# Antibody replacements against a phosphopantetheine-binding protein

The target is a phosphopantetheine-binding protein from Streptomycetaceae: MTDTPTPAPAPTTGPAPTGVSTELRTAVAAAIGTEPTAIAPDDNLVHLGLGSLEMMRLATRWRRDGRPVSFRTLAADPTLTAWQRHLDTLTPAPAPGQEPA

The starting antibody Fv, with heavy (HC) and light (LC) chains each numbered sequentially: VH: EVQLVESGGGLVQPGGSLRLSCVASGLTSGDYFLSWVRQAPGKGLEWVSAIQVDIDYPYYSDSVKGRFTISRDSSMNTLYLQMDSLRVEDTAVYFCARLRYYDDEPSDTSSVAFDYWGQGTLVTVSS VL: QSVVTQPPSVSAAPGQKVTISCSGGSFYIGRYGVSWYQQLPGTAPKLLIYDNNKRPSGIPDRFSGSKSGTSATLDITGLQTGDEADYYCGTGGFFDILNVFGGGTKLTVL

Predicted structure:
């Protein structure tokens, strides 16, 4: 017969969550033409089908909204994690629960 | 008006190098790339490389990646294509062309089109 | 598969209409706008149509473009002997393929 697994050990204090915003995930999924849940935080977005023109369009729209993103930075590390980090450097105040400088 | 004038073509042996130049005038601000397009004798057009102006971001086709380097002079009127490790299949007329970006938000379409072309410069790779 | 293709040649008499097709997969024509170019013998290409159906200044309205699904067309009406040329479509927007051309269509005016 099979044993029921024992409960996992009590969680240790884990690393702080890597927060990829719903806004970013949704915008990128729409640009690729896929579902937000289909994109892992460290997936290479270009490998998933994000084109140069979609990246230009996203960057242009973010700049219009007052977020002066660097296209070179977006293209150098095209992942949700890296893009969220870049976008966070452009906001005036840290989000609640993040470590301030 | 926009004018693009290429130079630097010539005869080179396989494995050799050449540097093409394109002097541009009349360019204005806007979303565009400066590009190289080639055409082998009797064949169709093939995009080779582009550089996104204002941020100097380079693009390469798979056929030339790692062998060709696109660049611009910081004084802004000249586009270059450094061609290394040349092969017989690189034989072509090389056109300098402006590739303009279009973002038509009502139609939700993005596109590029080559709106200005130079006269071309011939590169022959042969022994 | 995802290659952009054109018929190698088309022909018609002066005054008639021709249609040149450009077919691609969902990653090209189904996704990005299409451009059309005319190349007269011995010359550089010239832009005829951009963003599917728009004409640059100086291109007469007997040249028109359209796109439906994964296919695009260039229509030329009122054919003239000076229209005898090679015609290319172009599309793309990927990092490795910022632009890809069709194989070209030779138009003969008989």
């Amino acid at each position: 017969m099979t044993d029921t697994p024992t409960p996992a050990p009590a969680p240790t204090t884990g690393p702080a969550p890597t927060g990829v915003s719903t806004e970013l995930r949704t915008a990128v999924a729409a640009a690729i033409g896929t579902e937000p849940t289909a994109i892992a935080p460290d997936d290479n977005l270009v490998h998933l089908g994000l084109g140069s023109l979609e990246m230009m369009r996203l960057a242009t729209r973010w700049r219009r909204d007052g977020r002066p993103v660097s296209f070179r930075t977006l293209a150098a590390d095209p992942t949700l994690t890296a893009w969220q980090r870049h976008l966070d450097t452009l906001t005036p105040a840290p989000a609640p629960g993040q470590e301030p400088a | 008006e926009v004018q693009l004038v290429e130079s630097g073509g010539g005869l080179v042996q396989p494995g050799g190098s050449l540097r093409l130049s394109c002097v541009a005038s009349g360019l204005t601000s806007g979303d565009y790339f400066l590009s190289w397009v080639r055409q082998a004798p009797g064949k169709g057009l093939e995009w080779v490389s582009a550089i996104q102006v204002d941020i100097d971001y380079p693009y390469y086709s798979d056929s030339v990646k790692g062998r060709f380097t696109i660049s611009r002079d910081s004084s802004m009127n000249t586009l270059y294509l450094q061609m290394d490790s040349l092969r017989v299949e690189d034989t072509a007329v090389y056109f300098c062309a402006r590739l303009r970006y279009y973002d038509d938000e009502p139609s939700d379409t993005s596109s590029v089109a080559f709106d200005y072309w130079g006269q071309g410069t011939l590169v022959t790779v042969s022994s | 598969q995802s290659v952009v293709t054109q018929p190698p040649s088309v022909s018609a008499a002066p005054g008639q209409k021709v249609t040149i097709s450009c077919s691609g997969g969902s990653f090209y024509i189904g996704r990005y706008g299409v451009s059309w170019y005319q190349q007269l013998p011995g010359t550089a290409p010239k832009l005829l149509i951009y963003d599917n159906n728009k004409r640059p200044s100086g291109i007469p309205d007997r040249f028109s473009g359209s796109k439906s699904g994964t296919s695009a067309t260039l229509d030329i009406t009122g054919l003239q002997t000076g229209d005898e040329a090679d015609y290319y479509c172009g599309t793309g927007g990927f990092f490795d393929i910022l632009n890809v051309f069709g194989g070209g269509t030779k138009l003969t005016v008989l």

The structures are computed rather than measured, so every effect on binding is a prediction.

## HC D56Y/D108F

What happens when aromatic rings replace aspartates in CDR-H2 and CDR-H3? The variant underperforms in silico. HC Phe108 packs against target Ala30, Ala31 and Arg57, but HC positions 55 and 56 lose their backbone hydrogen bonds to target Arg72, and HC Glu105 loses its salt bridge to target Arg64. The new packing apparently cannot repay those losses.

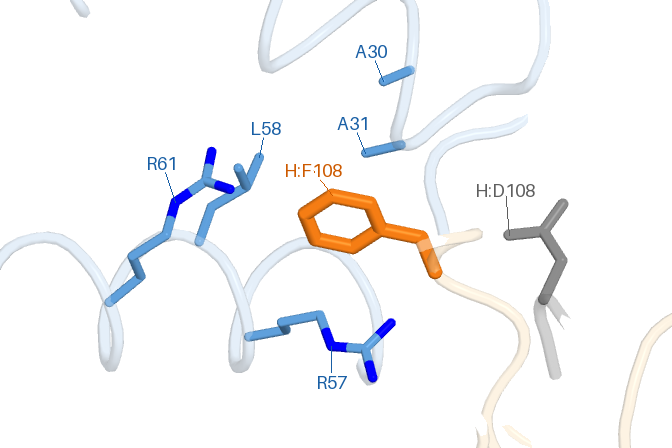
HC D108F near target Ala30, Ala31 and Arg57, overlaid on the new pose, with the old side chain gray, the new orange and target residues blue. The close-ups each come from a single predicted structure, whose polar contacts are dashed; the description keeps to bonds found in a majority of the models.

## LC G92V/G93W

How does CDR-L3 respond to bulk in place of two glycines? Predicted binding is weaker. LC Val92 reaches target Leu53, but LC Trp93 gives up glycine's backbone hydrogen bonds with target Ser52 and Leu53. The pose shifts, and CDR-H2 loses its bonds to target Arg72, suggesting that the added bulk displaces the antibody.

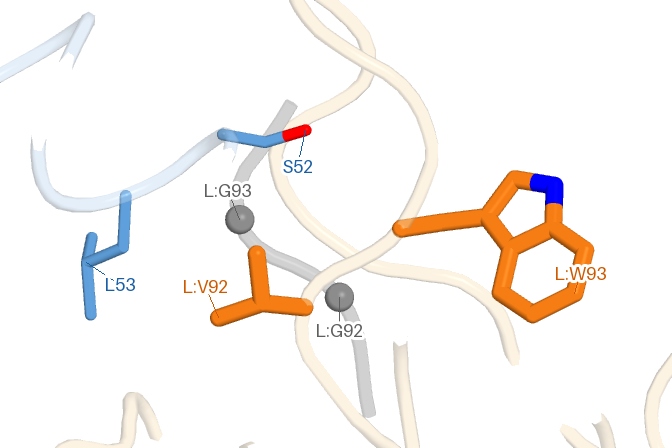
LC G92V/G93W beside target Ser52 and Leu53, overlaid on the new pose.

## HC Y57M/S110F and LC R31Q

What follows from changing CDR-H2, CDR-H3 and CDR-L1 together? The variant ranks far lower. It has no reliable pose, so only the old contacts offer clues: HC Tyr57 rests on target Phe71 and Ala75, HC Ser110 hydrogen-bonds to target Arg57, and LC Arg31 makes a salt bridge with target Glu54 that neutral glutamine cannot reproduce.

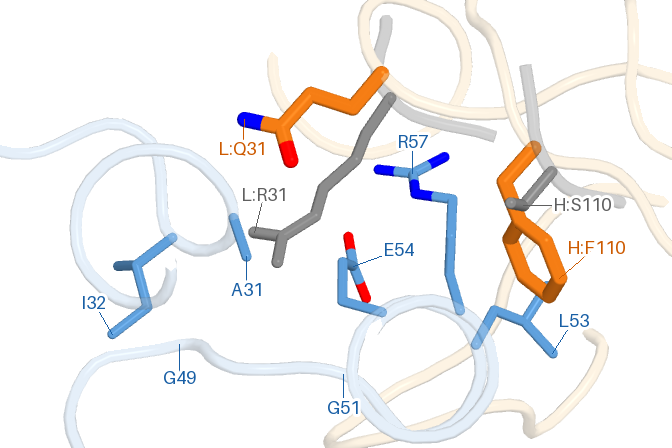
HC S110F and LC R31Q on the earlier pose, near target Gly49, Glu54 and Arg57.

## HC I55E/Y101I and LC R31N

What about an acid in CDR-H2, with smaller residues in CDR-H3 and CDR-L1? The predicted effect is strongly negative, and the antibody's placement is uncertain. In the running best, HC Ile55 touches target Phe71, while HC Tyr101 covers target Leu53 and Met56. Disturbing these nonpolar contacts may compound the loss of LC Arg31's charge.

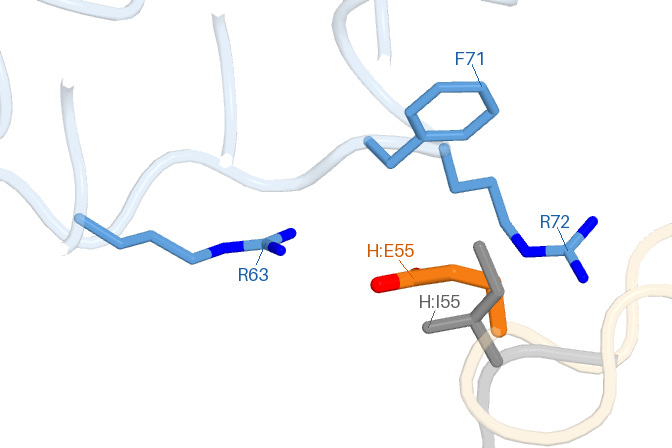
HC I55E on the earlier pose, near target Arg63, Phe71 and Arg72.

## HC Q52K/D56I and LC Y32E

Does rearranging charge in CDR-H2 and CDR-L1 matter? It is expected to hurt greatly, and no dependable pose emerges. LC Tyr32 ordinarily packs against target Leu53 and Glu54 and hydrogen-bonds to the latter. Glutamate there could repel that acid, although its effect cannot be separated from the HC replacements.

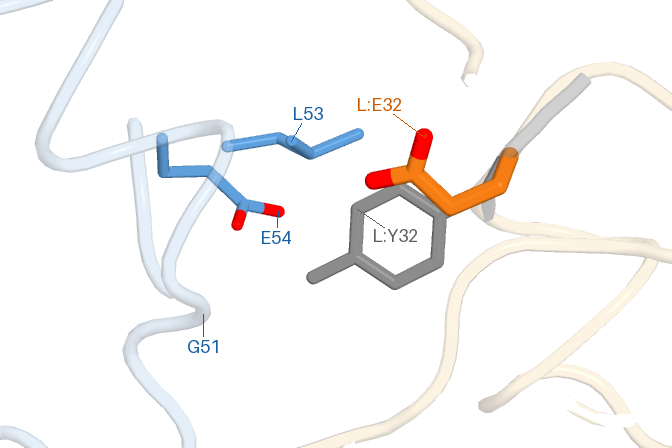
LC Y32E on the earlier pose, beside target Leu53 and Glu54.

## HC D56A/D108Y

How do alanine and tyrosine fare at these two aspartate positions? The variant ranks lower, so the starting design remains the running best. HC Tyr108 gains packing and a backbone hydrogen bond with target Arg57, while HC Ala56 only grazes target Arg72. Removing two acids from beside arginines may cost more than the ring supplies.

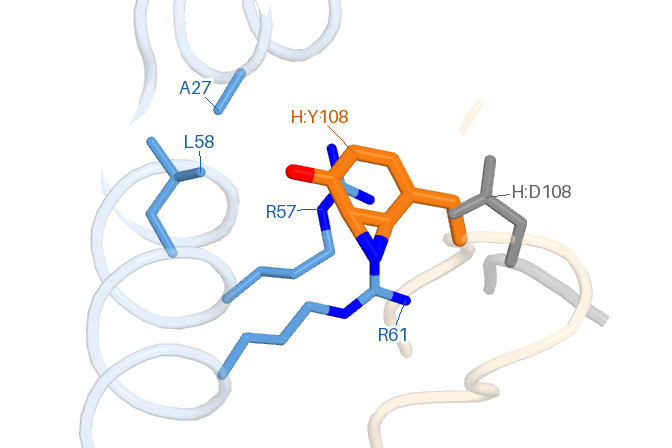
HC D108Y near target Arg57, Leu58 and Arg61, overlaid on the new pose.

## HC D31M/I55M/S110I

What does a nonpolar replacement in each HC CDR do? This variant outperforms the start in silico and becomes the running best. HC Met31 reaches target Thr60, where aspartate had no steady contact. HC Met55 gives up the bond to target Arg72 but spreads across target Met56, Ala59, Arg63 and Phe71. HC Ile110 trades a hydrogen bond for packing on target Leu53, Glu54 and Arg57.

HC Asp103 also gains a salt bridge to target Arg57, while LC Gly93 loses its backbone bonds. Broader packing plausibly outweighs the lost hydrogen bonds, though no single replacement can claim the credit.

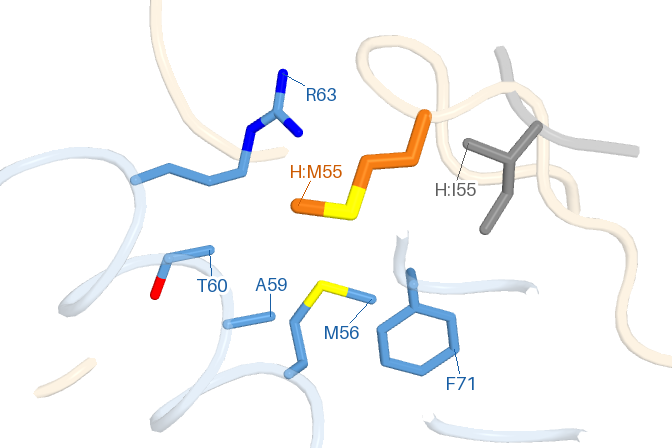
HC I55M among target Met56, Ala59, Arg63 and Phe71.

## HC D103N/I110Q

What if two CDR-H3 residues become amides? Predicted binding is much weaker, with no trustworthy pose. Asparagine lacks the charge HC Asp103 uses to bridge target Arg57 and Arg61, and glutamine puts a polar group where HC Ile110 meets target Leu53. Either could contribute.

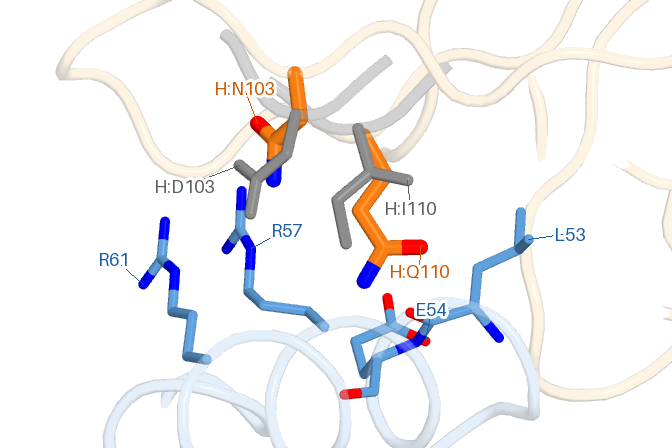
HC D103N/I110Q on the earlier pose, near target Leu53, Arg57 and Arg61.

## HC D103E and LC G92M

How about a longer acid in CDR-H3, paired with methionine in CDR-L3? The variant underperforms badly in silico and cannot be placed with confidence. Glutamate keeps the charge of HC Asp103 but may misalign its salt bridges. Alternatively, methionine may crowd the spot where LC Gly92 skims target Leu53.

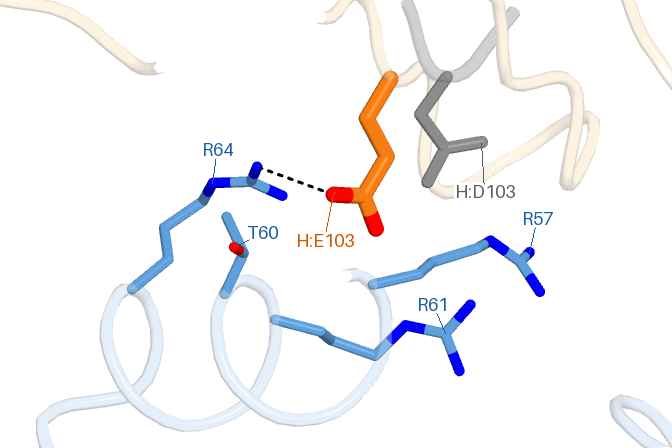
HC D103E near target Arg57, Arg61 and Arg64.

## HC Y57E/I110Y

What comes of removing a tyrosine from CDR-H2 and adding one to CDR-H3? The predicted effect is negative. HC Glu57 still touches target Phe71 but loses target Arg72 and Ala75. HC Tyr110 keeps isoleucine's partners and adds a hydrogen bond to target Glu54, yet HC Met31 and Met55 both shed contacts. The lost packing seems to dominate.

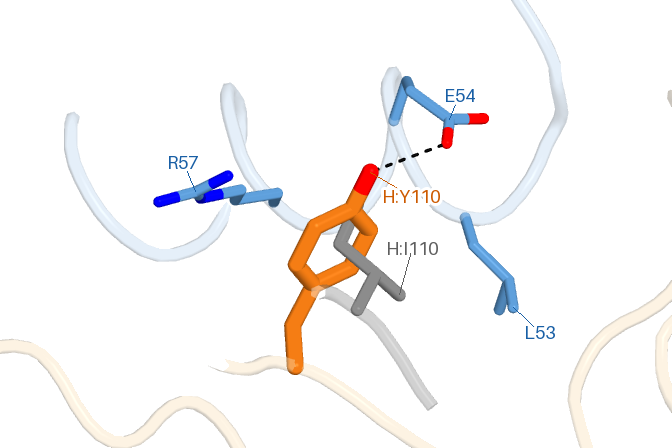
HC I110Y beside target Leu53, Glu54 and Arg57.

## HC D108N and LC Y28N

Where does an asparagine each in CDR-H3 and CDR-L1 leave the design? It ranks higher, and both replacements carry forward. HC Asn108 hydrogen-bonds to target Arg57, replacing the salt bridge that aspartate makes in the preceding running best, and HC Tyr101 gains a bond to the backbone of target Leu53. LC position 28 has no steady target contact before or after, so the contacts explain this gain only partly.

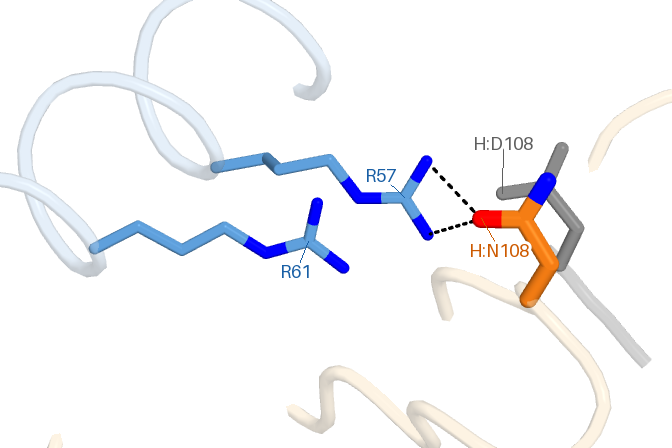
HC D108N near target Arg57 and Arg61.

## HC M31N/Y101V/I110N

What do asparagines in CDR-H1 and CDR-H3 do alongside a tyrosine-to-valine replacement? Predicted binding is far weaker. HC Asn31 scarcely reaches target Met56 and Thr60, HC Val101 loses steady contact altogether, and HC Asn110 exchanges its packing for a hydrogen bond to target Arg57. The salt bridges of HC Asp103 and Glu105 also disappear, suggesting that packing holds those acids in position.

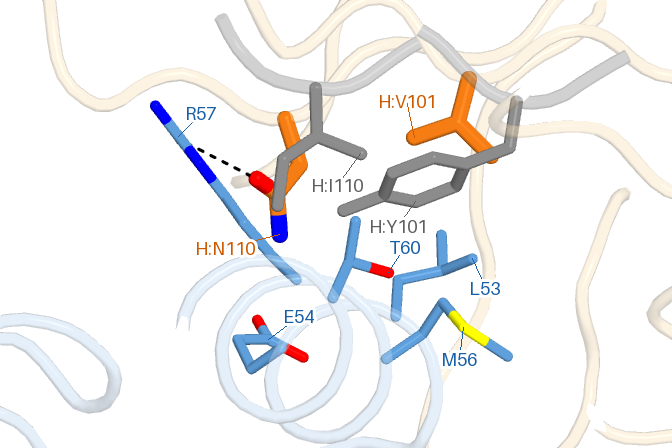
HC Y101V/I110N near target Leu53, Met56 and Arg57.

## HC Y59H and LC F94R

How do histidine in CDR-H2 and arginine in CDR-L3 compare with the original aromatics? Predicted binding is stronger, making this variant the running best. HC His59 lies against target Phe71, whereas tyrosine lay against target Ser52. LC position 94 has no stable target contact either way. HC Gln52 also gains target Phe71, and LC Phe95 trades hydrogen bonding for packing on target Gly51 and Ser52, so some benefit may be indirect.

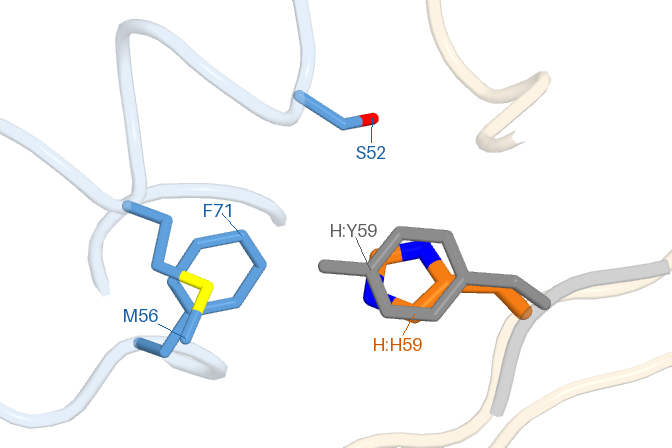
HC Y59H near target Ser52, Met56 and Phe71.

## HC Q52R and LC F95H

And arginine in CDR-H2 with histidine in CDR-L3? This pair is expected to hurt. HC Arg52 retains target Met56 but loses target Phe71. LC His95 makes a backbone bond with target Ser52 while surrendering phenylalanine's packing on target Val46, Gly51, Ser52 and Met55. The smaller, more polar ring probably suits that largely nonpolar patch less well.

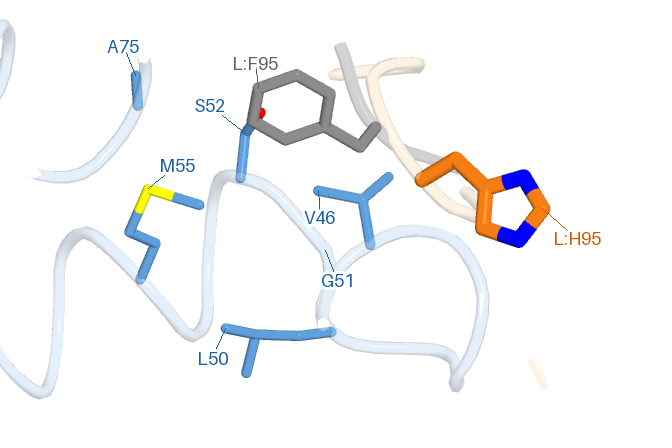
LC F95H among target Val46, Gly51, Ser52 and Met55.

## LC I29V/G92P

What results from trimming a CDR-L1 side chain and putting proline in CDR-L3? The variant ranks lower. LC position 29 has no steady target contact in either form. LC Pro92 packs against target Leu53, but HC Gln52 loses target Phe71 and LC Phe95 loses target Ser52. Proline's restricted backbone may unsettle the neighboring fit.

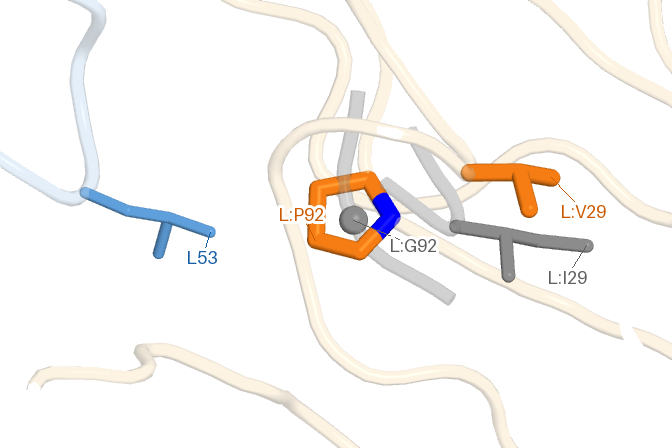
LC I29V/G92P shown with target Leu53.

## HC Q52R/M55I

What happens when CDR-H2 takes an arginine and regains its original isoleucine? The variant underperforms by a wide margin in silico. The pose shifts: HC Arg52 leaves target Met56 and Phe71 and merely brushes target Ser52, while HC Ile55 holds no steady contact. HC Met31, Tyr57 and His59 lose packing too, suggesting that this side of the interface depends on a shared fit.

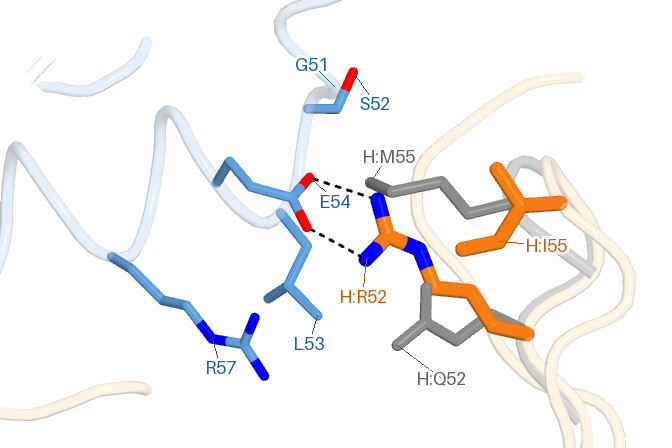
HC Q52R/M55I with target Ser52, Leu53 and Glu54, overlaid on the new pose.

## HC M55I and LC F95H

How do this isoleucine and the CDR-L3 histidine behave with HC Gln52 intact? The predicted effect is negative, and the running best stands. HC Ile55 keeps target Phe71 but lacks methionine's reach to target Ala59 and Arg63. LC His95 again exchanges broad packing for a backbone bond to target Ser52. Both losses plausibly contribute.

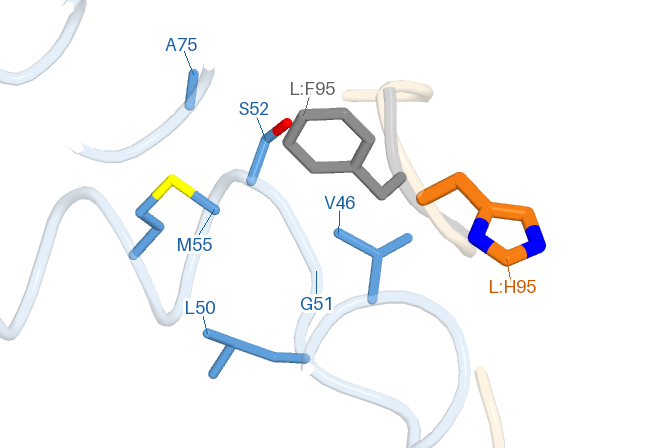
LC F95H beside target Val46, Ser52 and Met55.

## The design with HC D31M/I55M/Y59H/D108N/S110I and LC Y28N/F94R

The overall best ranks far higher than the start and has a confidently modeled interface: VH: EVQLVESGGGLVQPGGSLRLSCVASGLTSGMYFLSWVRQAPGKGLEWVSAIQVDMDYPHYSDSVKGRFTISRDSSMNTLYLQMDSLRVEDTAVYFCARLRYYDDEPSNTISVAFDYWGQGTLVTVSS VL: QSVVTQPPSVSAAPGQKVTISCSGGSFNIGRYGVSWYQQLPGTAPKLLIYDNNKRPSGIPDRFSGSKSGTSATLDITGLQTGDEADYYCGTGGRFDILNVFGGGTKLTVL

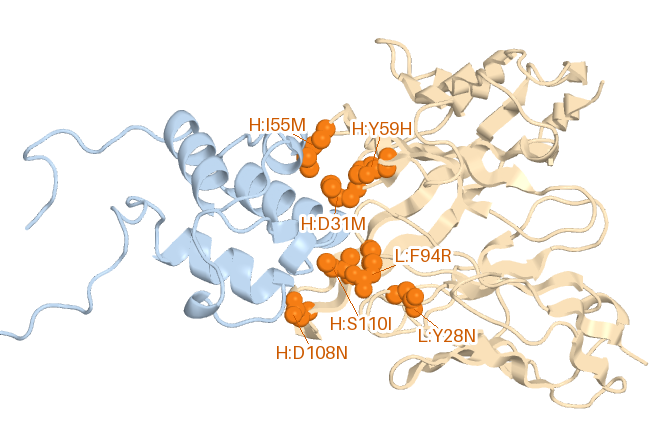
The final complex, with the target pale blue, the binder pale orange and side chains that differ from the start as orange spheres.

What does this target want from a binder? The predictions favor broad packing over target Leu53, Met56 and Phe71. That means flexible methionines at HC 31 and 55, a branched nonpolar isoleucine at HC 110, and aromatic rings at HC Phe33, Tyr57 and Tyr101, with HC Gln52 and His59 meeting target Phe71. LC Phe95 extends the cover to target Val46 and Met55.

Around this packing, they favor matched polar groups: HC Asp103 and Glu105 facing target Arg57, Arg61 and Arg64, HC Asp56 beside target Arg72, and LC Arg31 and Tyr32 engaging target Glu54. A small neutral amide serves at HC 108.

The predictions discourage removing those salt bridges, enlarging LC Gly92 or Gly93, placing a base at HC 52, and trading broad packing for an isolated hydrogen bond. Because every variant combines replacements, each preference for a single position remains an inference.